# Side-chain replacements in a nanobody designed against Aerococcus Prp

The starting design is a 122-residue nanobody modelled against the ribosomal processing cysteine protease Prp from Aerococcus. Its CDR1 and CDR2 loops lie along a target strand, while CDR3 reaches the adjacent helical surface.

Target sequence: MIQAKFKCKDGSFVSMTVLGHALSGEYGHDIVCAAVSTLTFSLVNNLERLTQVAPIVDLDPDGGYLYCEIPADLDESQARIAQILFKSCYYALKDDVSASQPDYLQVSLNK

Starting design: EVQLVESGGGLVQPGGSLRLSCAASGFDLDRYSMSWVRQAPGKGLEWVADITGRRGKIYYVDSVKGRFTISRDNAKKSLYLQMNSLRAEDTAVYYCARGFIIFLGELYFRHRGQGTLVTVSS

Numbering is sequential along each chain, without an antibody scheme, and residues belong to the binder unless marked as the target's. Arg31, Arg55 and Arg98 form salt bridges with target Asp73, Asp58 and Glu48, respectively. Trp47 rests against target Pro61, and Phe103 against target Thr38 and Phe41.

All structures and binding effects here are computed, not measured. Each trial modifies the reference, meaning the best design so far, and is compared with it.

## Trial 1: tryptophan in place of Tyr32, leucine in place of Phe100

Tyr32 lies against target Ala54, and Phe100 against target Leu59. The variant is predicted to bind more tightly and becomes the reference. Trp32 spreads over target Val44, Ala54, Pro55 and Val57, whereas Leu100 only grazes target Leu59. The broader indole probably covers this nonpolar patch better, although neither replacement is tested alone.

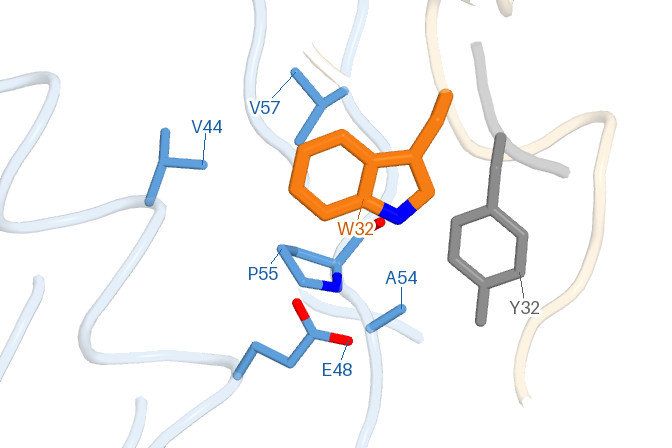
Tryptophan (orange) in place of Tyr32 (gray), with target Val44, Ala54, Pro55 and Val57 (blue). Each close-up shows one of several predicted models, with close polar atoms joined by dashes; the text goes by what most predictions agree on, which may be fewer bonds.

## Trial 2: tyrosine in place of Ser33 and Arg54, phenylalanine in place of Tyr59 and Ile102

Ser33 hydrogen-bonds to the target backbone at Val57 and Leu59, and Arg54 pairs with target Glu69. Tyr59 hydrogen-bonds to target Asp60, and Ile102 touches target Pro61. The set is a large predicted downgrade to binding, with no reliable pose. Crowding at the strand and lost polar contacts may both contribute.

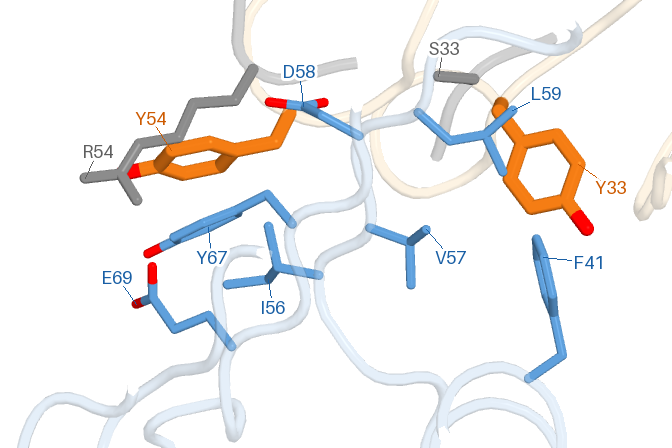
Tyrosine in place of Arg54 and Ser33, with target Val57, Asp58, Leu59, Tyr67 and Glu69.

## Trial 3: glycine in place of Ser33, serine in place of Asp50, leucine in place of Arg55, tryptophan in place of Phe103

Ser33 holds the target strand, and Asp50 meets target Pro61. Arg55 bridges target Asp58 and Asp60, while Phe103 lies on target Ala34 and Ser37. With these replacements, modelled engagement of the target is far worse than for the reference. No dependable pose emerges, perhaps partly because leucine cannot pair with the aspartates.

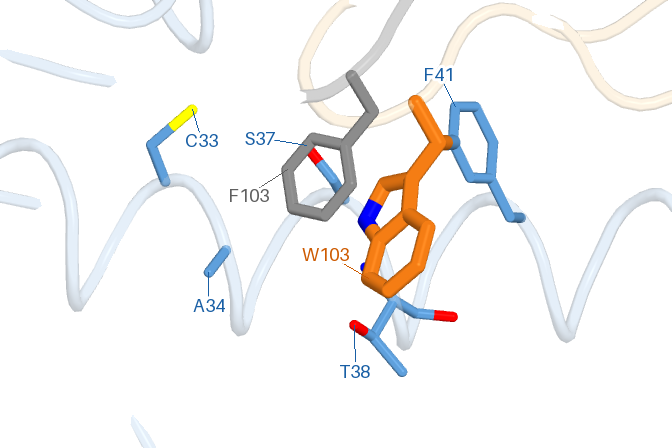
Tryptophan in place of Phe103, with target Ala34, Ser37, Thr38 and Phe41.

## Trial 4: serine in place of Thr52, phenylalanine in place of Leu100

Thr52 hydrogen-bonds to target Asp58, and Leu100 brushes target Leu59. According to the prediction, the binder holds the target about as well as before, and the reference stays. Ser52 loses the hydrogen bond, while Phe100 takes over target Pro61 from Ile102, suggesting an exchange of contacts with little net gain.

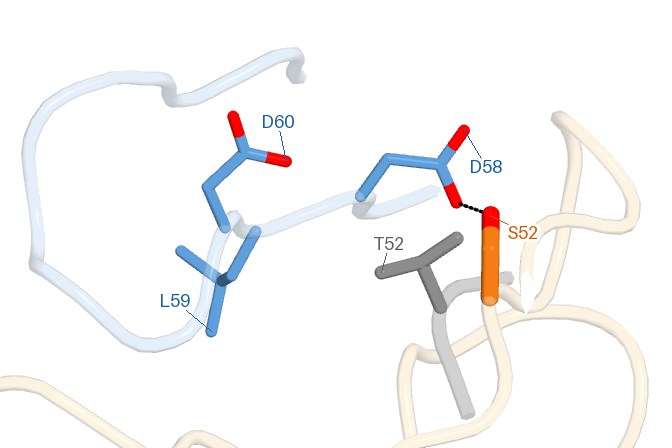
Serine in place of Thr52, with target Asp58, Leu59 and Asp60.

## Trial 5: lysine in place of Arg55, aspartate in place of Leu104, valine in place of Tyr108, tyrosine in place of His111

Arg55 bridges the two target aspartates, and Leu104 rests on target Leu23. Tyr108 has no consistent contact, and His111 skims target Glu48. Binding is expected to be far looser, and the binder cannot be placed with confidence. Lysine retains the charge but may not reproduce arginine's branched hydrogen bonding, and aspartate is a poor partner for leucine.

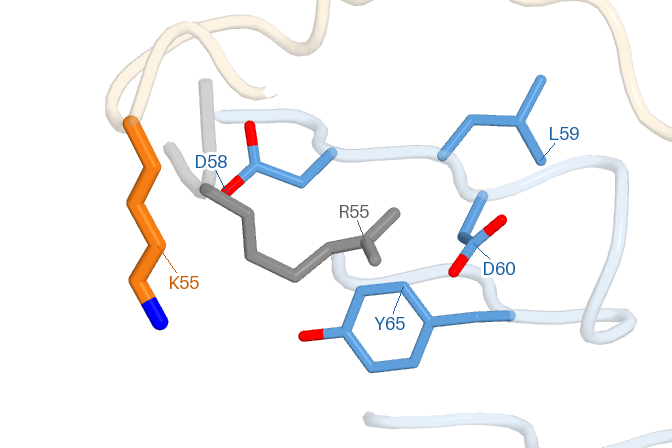
Lysine in place of Arg55, with target Asp58, Asp60 and Tyr65.

## Trial 6: tryptophan in place of Gly53, asparagine in place of Arg55

Both original residues bond to target Asp58 through their backbones, and Arg55 adds its salt bridges. The pair amounts to a severe downgrade in computed binding, leaving the pose uncertain. Tryptophan may crowd the loop against the strand, while asparagine removes a complementary charge.

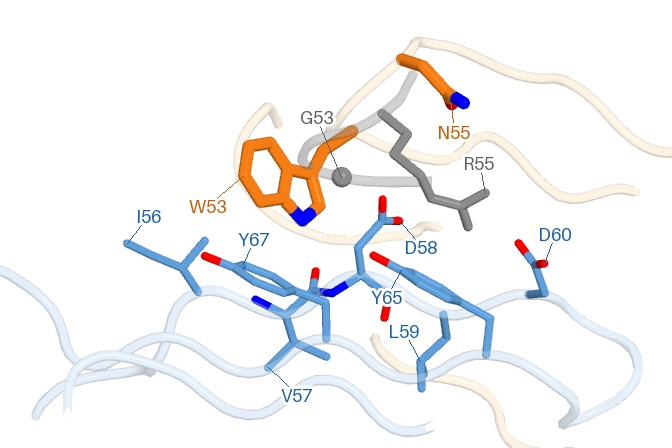
Tryptophan in place of Gly53 and asparagine in place of Arg55, with target Ile56, Asp58, Asp60 and Tyr65.

## Trial 7: leucine in place of Arg98, tyrosine in place of Phe103

Arg98 pairs with target Glu48, and Phe103 contacts target Ala34 and Ser37. With both replaced, the target is predicted to be engaged far less well, and no trustworthy pose results. Either the missing salt bridge or the cost of burying a hydroxyl could be responsible.

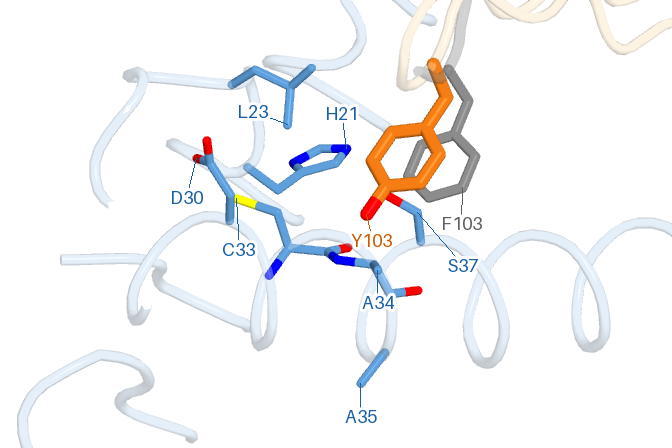
Tyrosine in place of Phe103, with target Leu23, Cys33, Ala34 and Ser37.

## Trial 8: serine in place of Thr52, phenylalanine in place of Leu100, proline in place of Ile101, arginine in place of Ile102

Thr52 bonds to target Asp58, and Leu100 grazes target Leu59. Ile101 and Ile102 touch target Phe41 and Pro61, respectively. The prediction has this binder holding the target better, and all four replacements enter the reference.

Phe100 now nestles among target Phe41, Val44, Leu59 and Leu66, and Pro101 covers target Leu59 and Pro61. Ser52 and Arg102 make only marginal contact. Since the other two replacements are neutral in trial 4, the difference lies with positions 101 and 102 together. Proline plausibly shapes the loop so that the phenyl ring reaches this hydrophobic pocket.

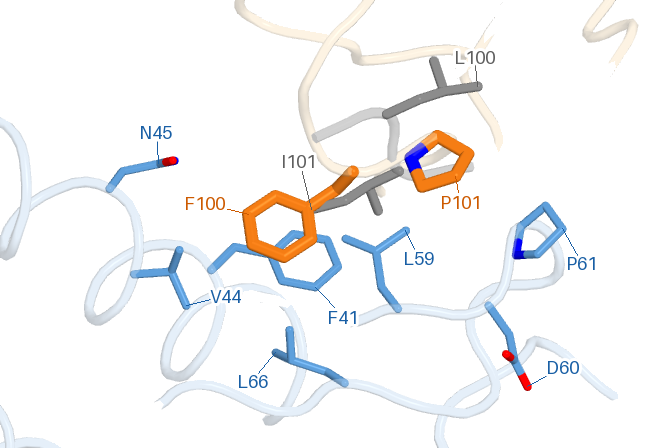
Phenylalanine in place of Leu100 and proline in place of Ile101, with target Phe41, Val44, Leu59, Pro61 and Leu66.

## Trial 9: glycine in place of Asp50, tyrosine in place of Arg54, histidine in place of Arg55

Asp50 touches target Pro61, Arg54 lies along target Asp58 and Tyr67, and Arg55 bridges the target aspartates. The variant is computed to bind far more loosely, without a credible pose. Removing two positive charges probably leaves CDR2 poorly matched to the acidic strand.

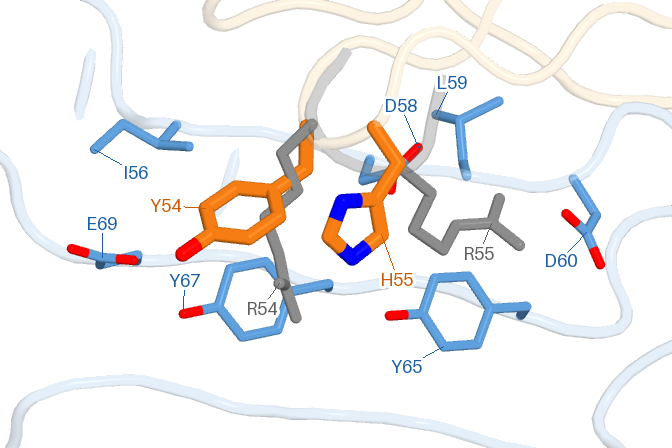
Histidine in place of Arg55 and tyrosine in place of Arg54, laid onto the reference pose, with target Asp58, Asp60, Tyr65 and Tyr67.

## Trial 10: glycine in place of Phe100, leucine in place of Gly105

Phe100 occupies the hydrophobic pocket, and Gly105 brushes target Leu23. These replacements are a predicted downgrade to binding. Gly100 scarcely reaches the target, and Leu105 finds no lasting partner. The emptied pocket is the likely cost, which new CDR2 hydrogen bonds to target Asp58 apparently do not offset.

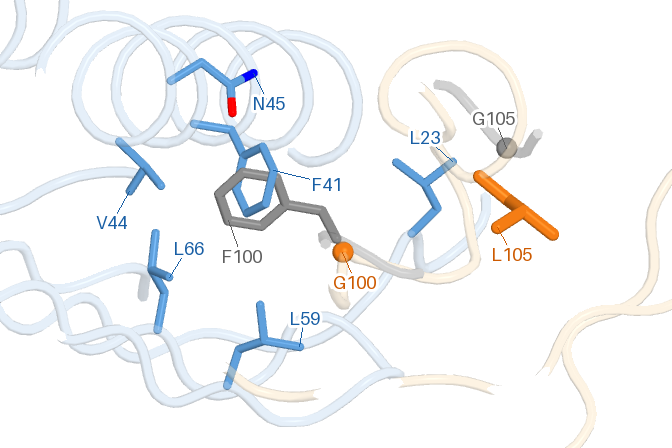
Glycine in place of Phe100 and leucine in place of Gly105, with target Leu23, Phe41, Val44, Leu59 and Leu66.

## Trial 11: tyrosine in place of Phe27 and Arg55, proline in place of Ser33, leucine in place of Pro101

Phe27 skims target Ala54, Ser33 and Arg55 bond to the target strand, and Pro101 covers target Leu59 and Pro61. With this set in place, modelled engagement is far poorer. Tyr27 has no stable contact, while Pro33 and Tyr55 touch the strand without the former hydrogen bonds or salt bridges. Leu101 meets target Phe41, and Phe100 withdraws from most of the pocket. Proline's lack of a backbone NH probably compounds the lost charge and packing.

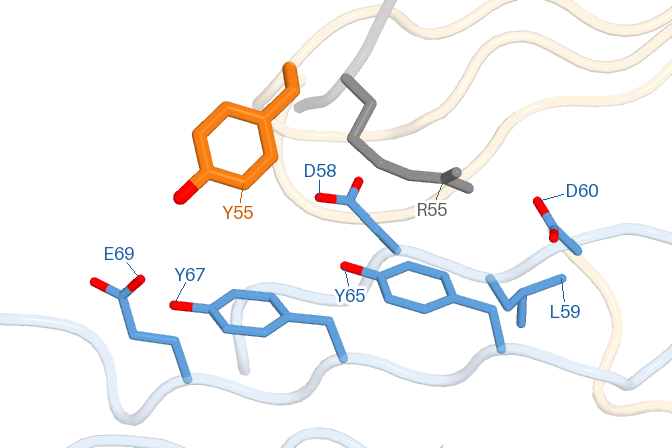
Tyrosine in place of Arg55, with target Asp58, Asp60, Tyr65 and Tyr67.

## Trial 12: asparagine in place of Ser52, glycine in place of Arg54 and Leu104

Ser52 grazes target Asp58, Arg54 lies along target Asp58 and Tyr67, and Leu104 meets target Ala34. According to the prediction, the binder becomes worse at holding the target. Asn52 bonds to the backbone of target Leu59 and Gly54 to target Asp58, but Gly104 only brushes target Leu23. Lost packing, together with the broken salt bridge from Arg55 to target Asp60, may outweigh the new bonds.

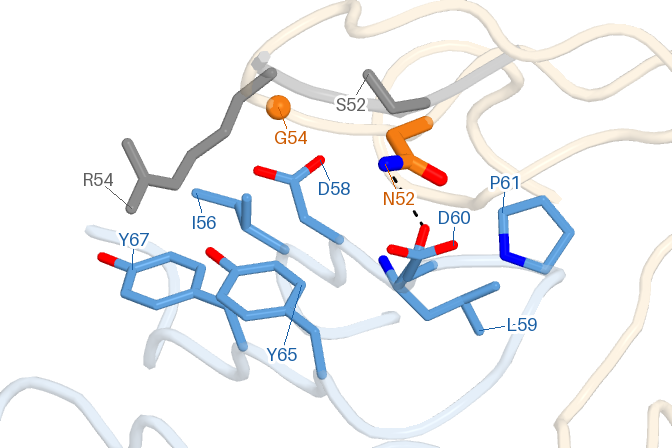
Glycine in place of Arg54 and asparagine in place of Ser52, with target Asp58, Leu59, Asp60 and Tyr67.

## Trial 13: aspartate in place of Gly53, leucine in place of Tyr59

The Gly53 backbone bonds to target Asp58, while Tyr59 bonds to target Asp60 and leans on target Pro61. Predicted binding is far looser, and the pose is unresolved. Repulsion between Asp53 and the acidic strand is plausible, though replacing tyrosine may contribute.

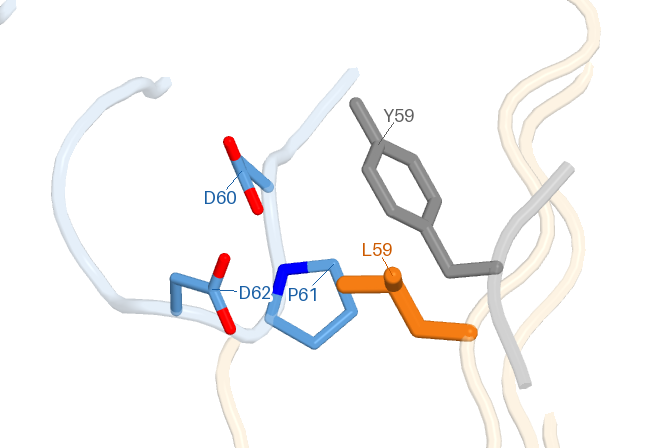
Leucine in place of Tyr59, with target Asp60, Pro61 and Asp62.

## Trial 14: phenylalanine in place of Ser52, aspartate in place of Gly53

Ser52 lightly touches target Asp58, the hydrogen-bond partner of Gly53. The pair is a large downgrade in modelled binding, again without a reliable pose. The shared Asp53 points to charge repulsion, but a ring at position 52 may also be too bulky.

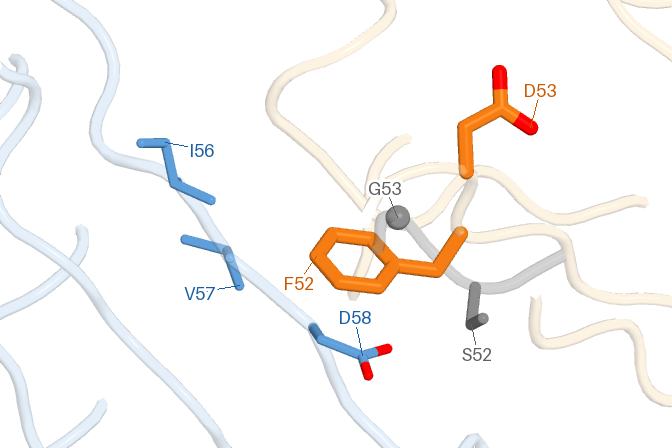
Phenylalanine in place of Ser52 and aspartate in place of Gly53, with target Ile56, Val57 and Asp58.

## Trial 15: alanine in place of Gly53, serine in place of Tyr59, glutamine in place of Arg110

Gly53 bonds to target Asp58, Tyr59 contacts target Asp60 and Pro61, and Arg110 sits near the like charge of target Arg49. With these replacements, the target is predicted to be engaged better, and the variant becomes the reference.

Ala53 keeps the backbone bond, Ser59 only grazes target Pro61, and Gln110 hydrogen-bonds to target Asn45. Relief of repulsion is a reasonable explanation, although no replacement is isolated. The Tyr59 contacts appear dispensable in this setting.

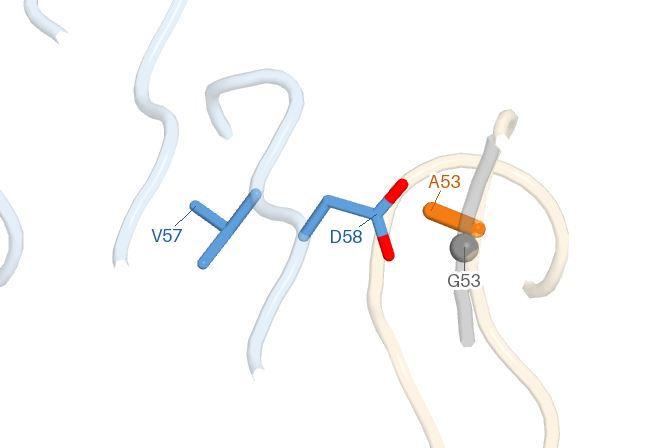
Alanine in place of Gly53, with target Val57 and Asp58.

## Trial 16: glutamate in place of Asp50, leucine in place of Phe100, phenylalanine in place of Leu104

Asp50 touches target Pro61, Phe100 fills the pocket, and Leu104 meets target Ala34. The prediction gives this binder a weaker hold, so the reference stands. Glu50 touches target Leu59 but approaches target Asp60. Leu100 retains target Phe41 and Val44 while losing target Leu59 and Leu66, and Phe104 still meets target Ala34. Charge repulsion and an underfilled pocket are the likely causes.

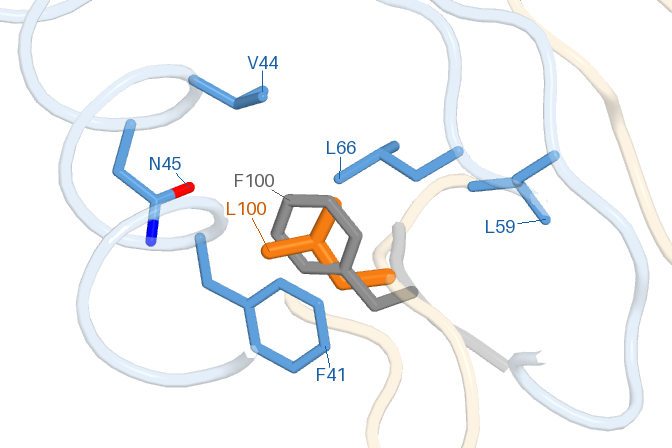
Leucine in place of Phe100, with target Phe41, Val44, Leu59 and Leu66.

## The final design and what the target favors

The trial 15 variant ranks highest, with a confidently modelled interface and far better predicted binding than the starting design. It differs from that design by Trp32, Ser52, Ala53, Ser59, Pro101, Arg102 and Gln110.

Final design: EVQLVESGGGLVQPGGSLRLSCAASGFDLDRWSMSWVRQAPGKGLEWVADISARRGKISYVDSVKGRFTISRDNAKKSLYLQMNSLRAEDTAVYYCARGFPRFLGELYFQHRGQGTLVTVSS

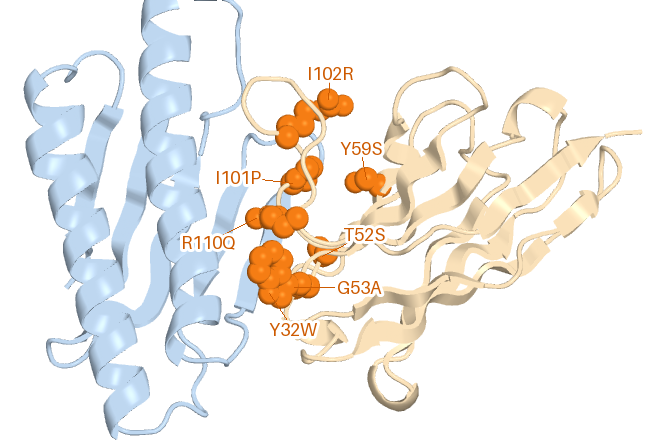
The whole final complex, with the target pale blue, the binder pale orange and side chains that differ from the start as orange spheres.

Along the target strand from Val57 to Asp60, the predictions favor backbone hydrogen bonding and positive charge: serine at binder position 33, glycine or alanine at 53, and arginine at 54 and 55. Every variant that replaces Ser33 or Arg55 fares far worse, though always alongside other replacements.

On the nonpolar surface, they favor two aromatic anchors: Trp32 over target Val44, Val57 and Leu59, and Phe100 in the neighboring pocket, probably positioned by Pro101. Phe103 and Leu104 extend the packing along the helix. At the rim, they favor Arg98 opposite target Glu48 and a neutral polar side chain at position 110.

With the caution that replacements are tested in groups, the predictions argue against stripping positive charge from CDR2, bringing acidic groups closer to target Asp58 or Asp60, placing bulky rings at binder positions 33, 52 or 53, enlarging Phe103, or shrinking Phe100 once it occupies the pocket.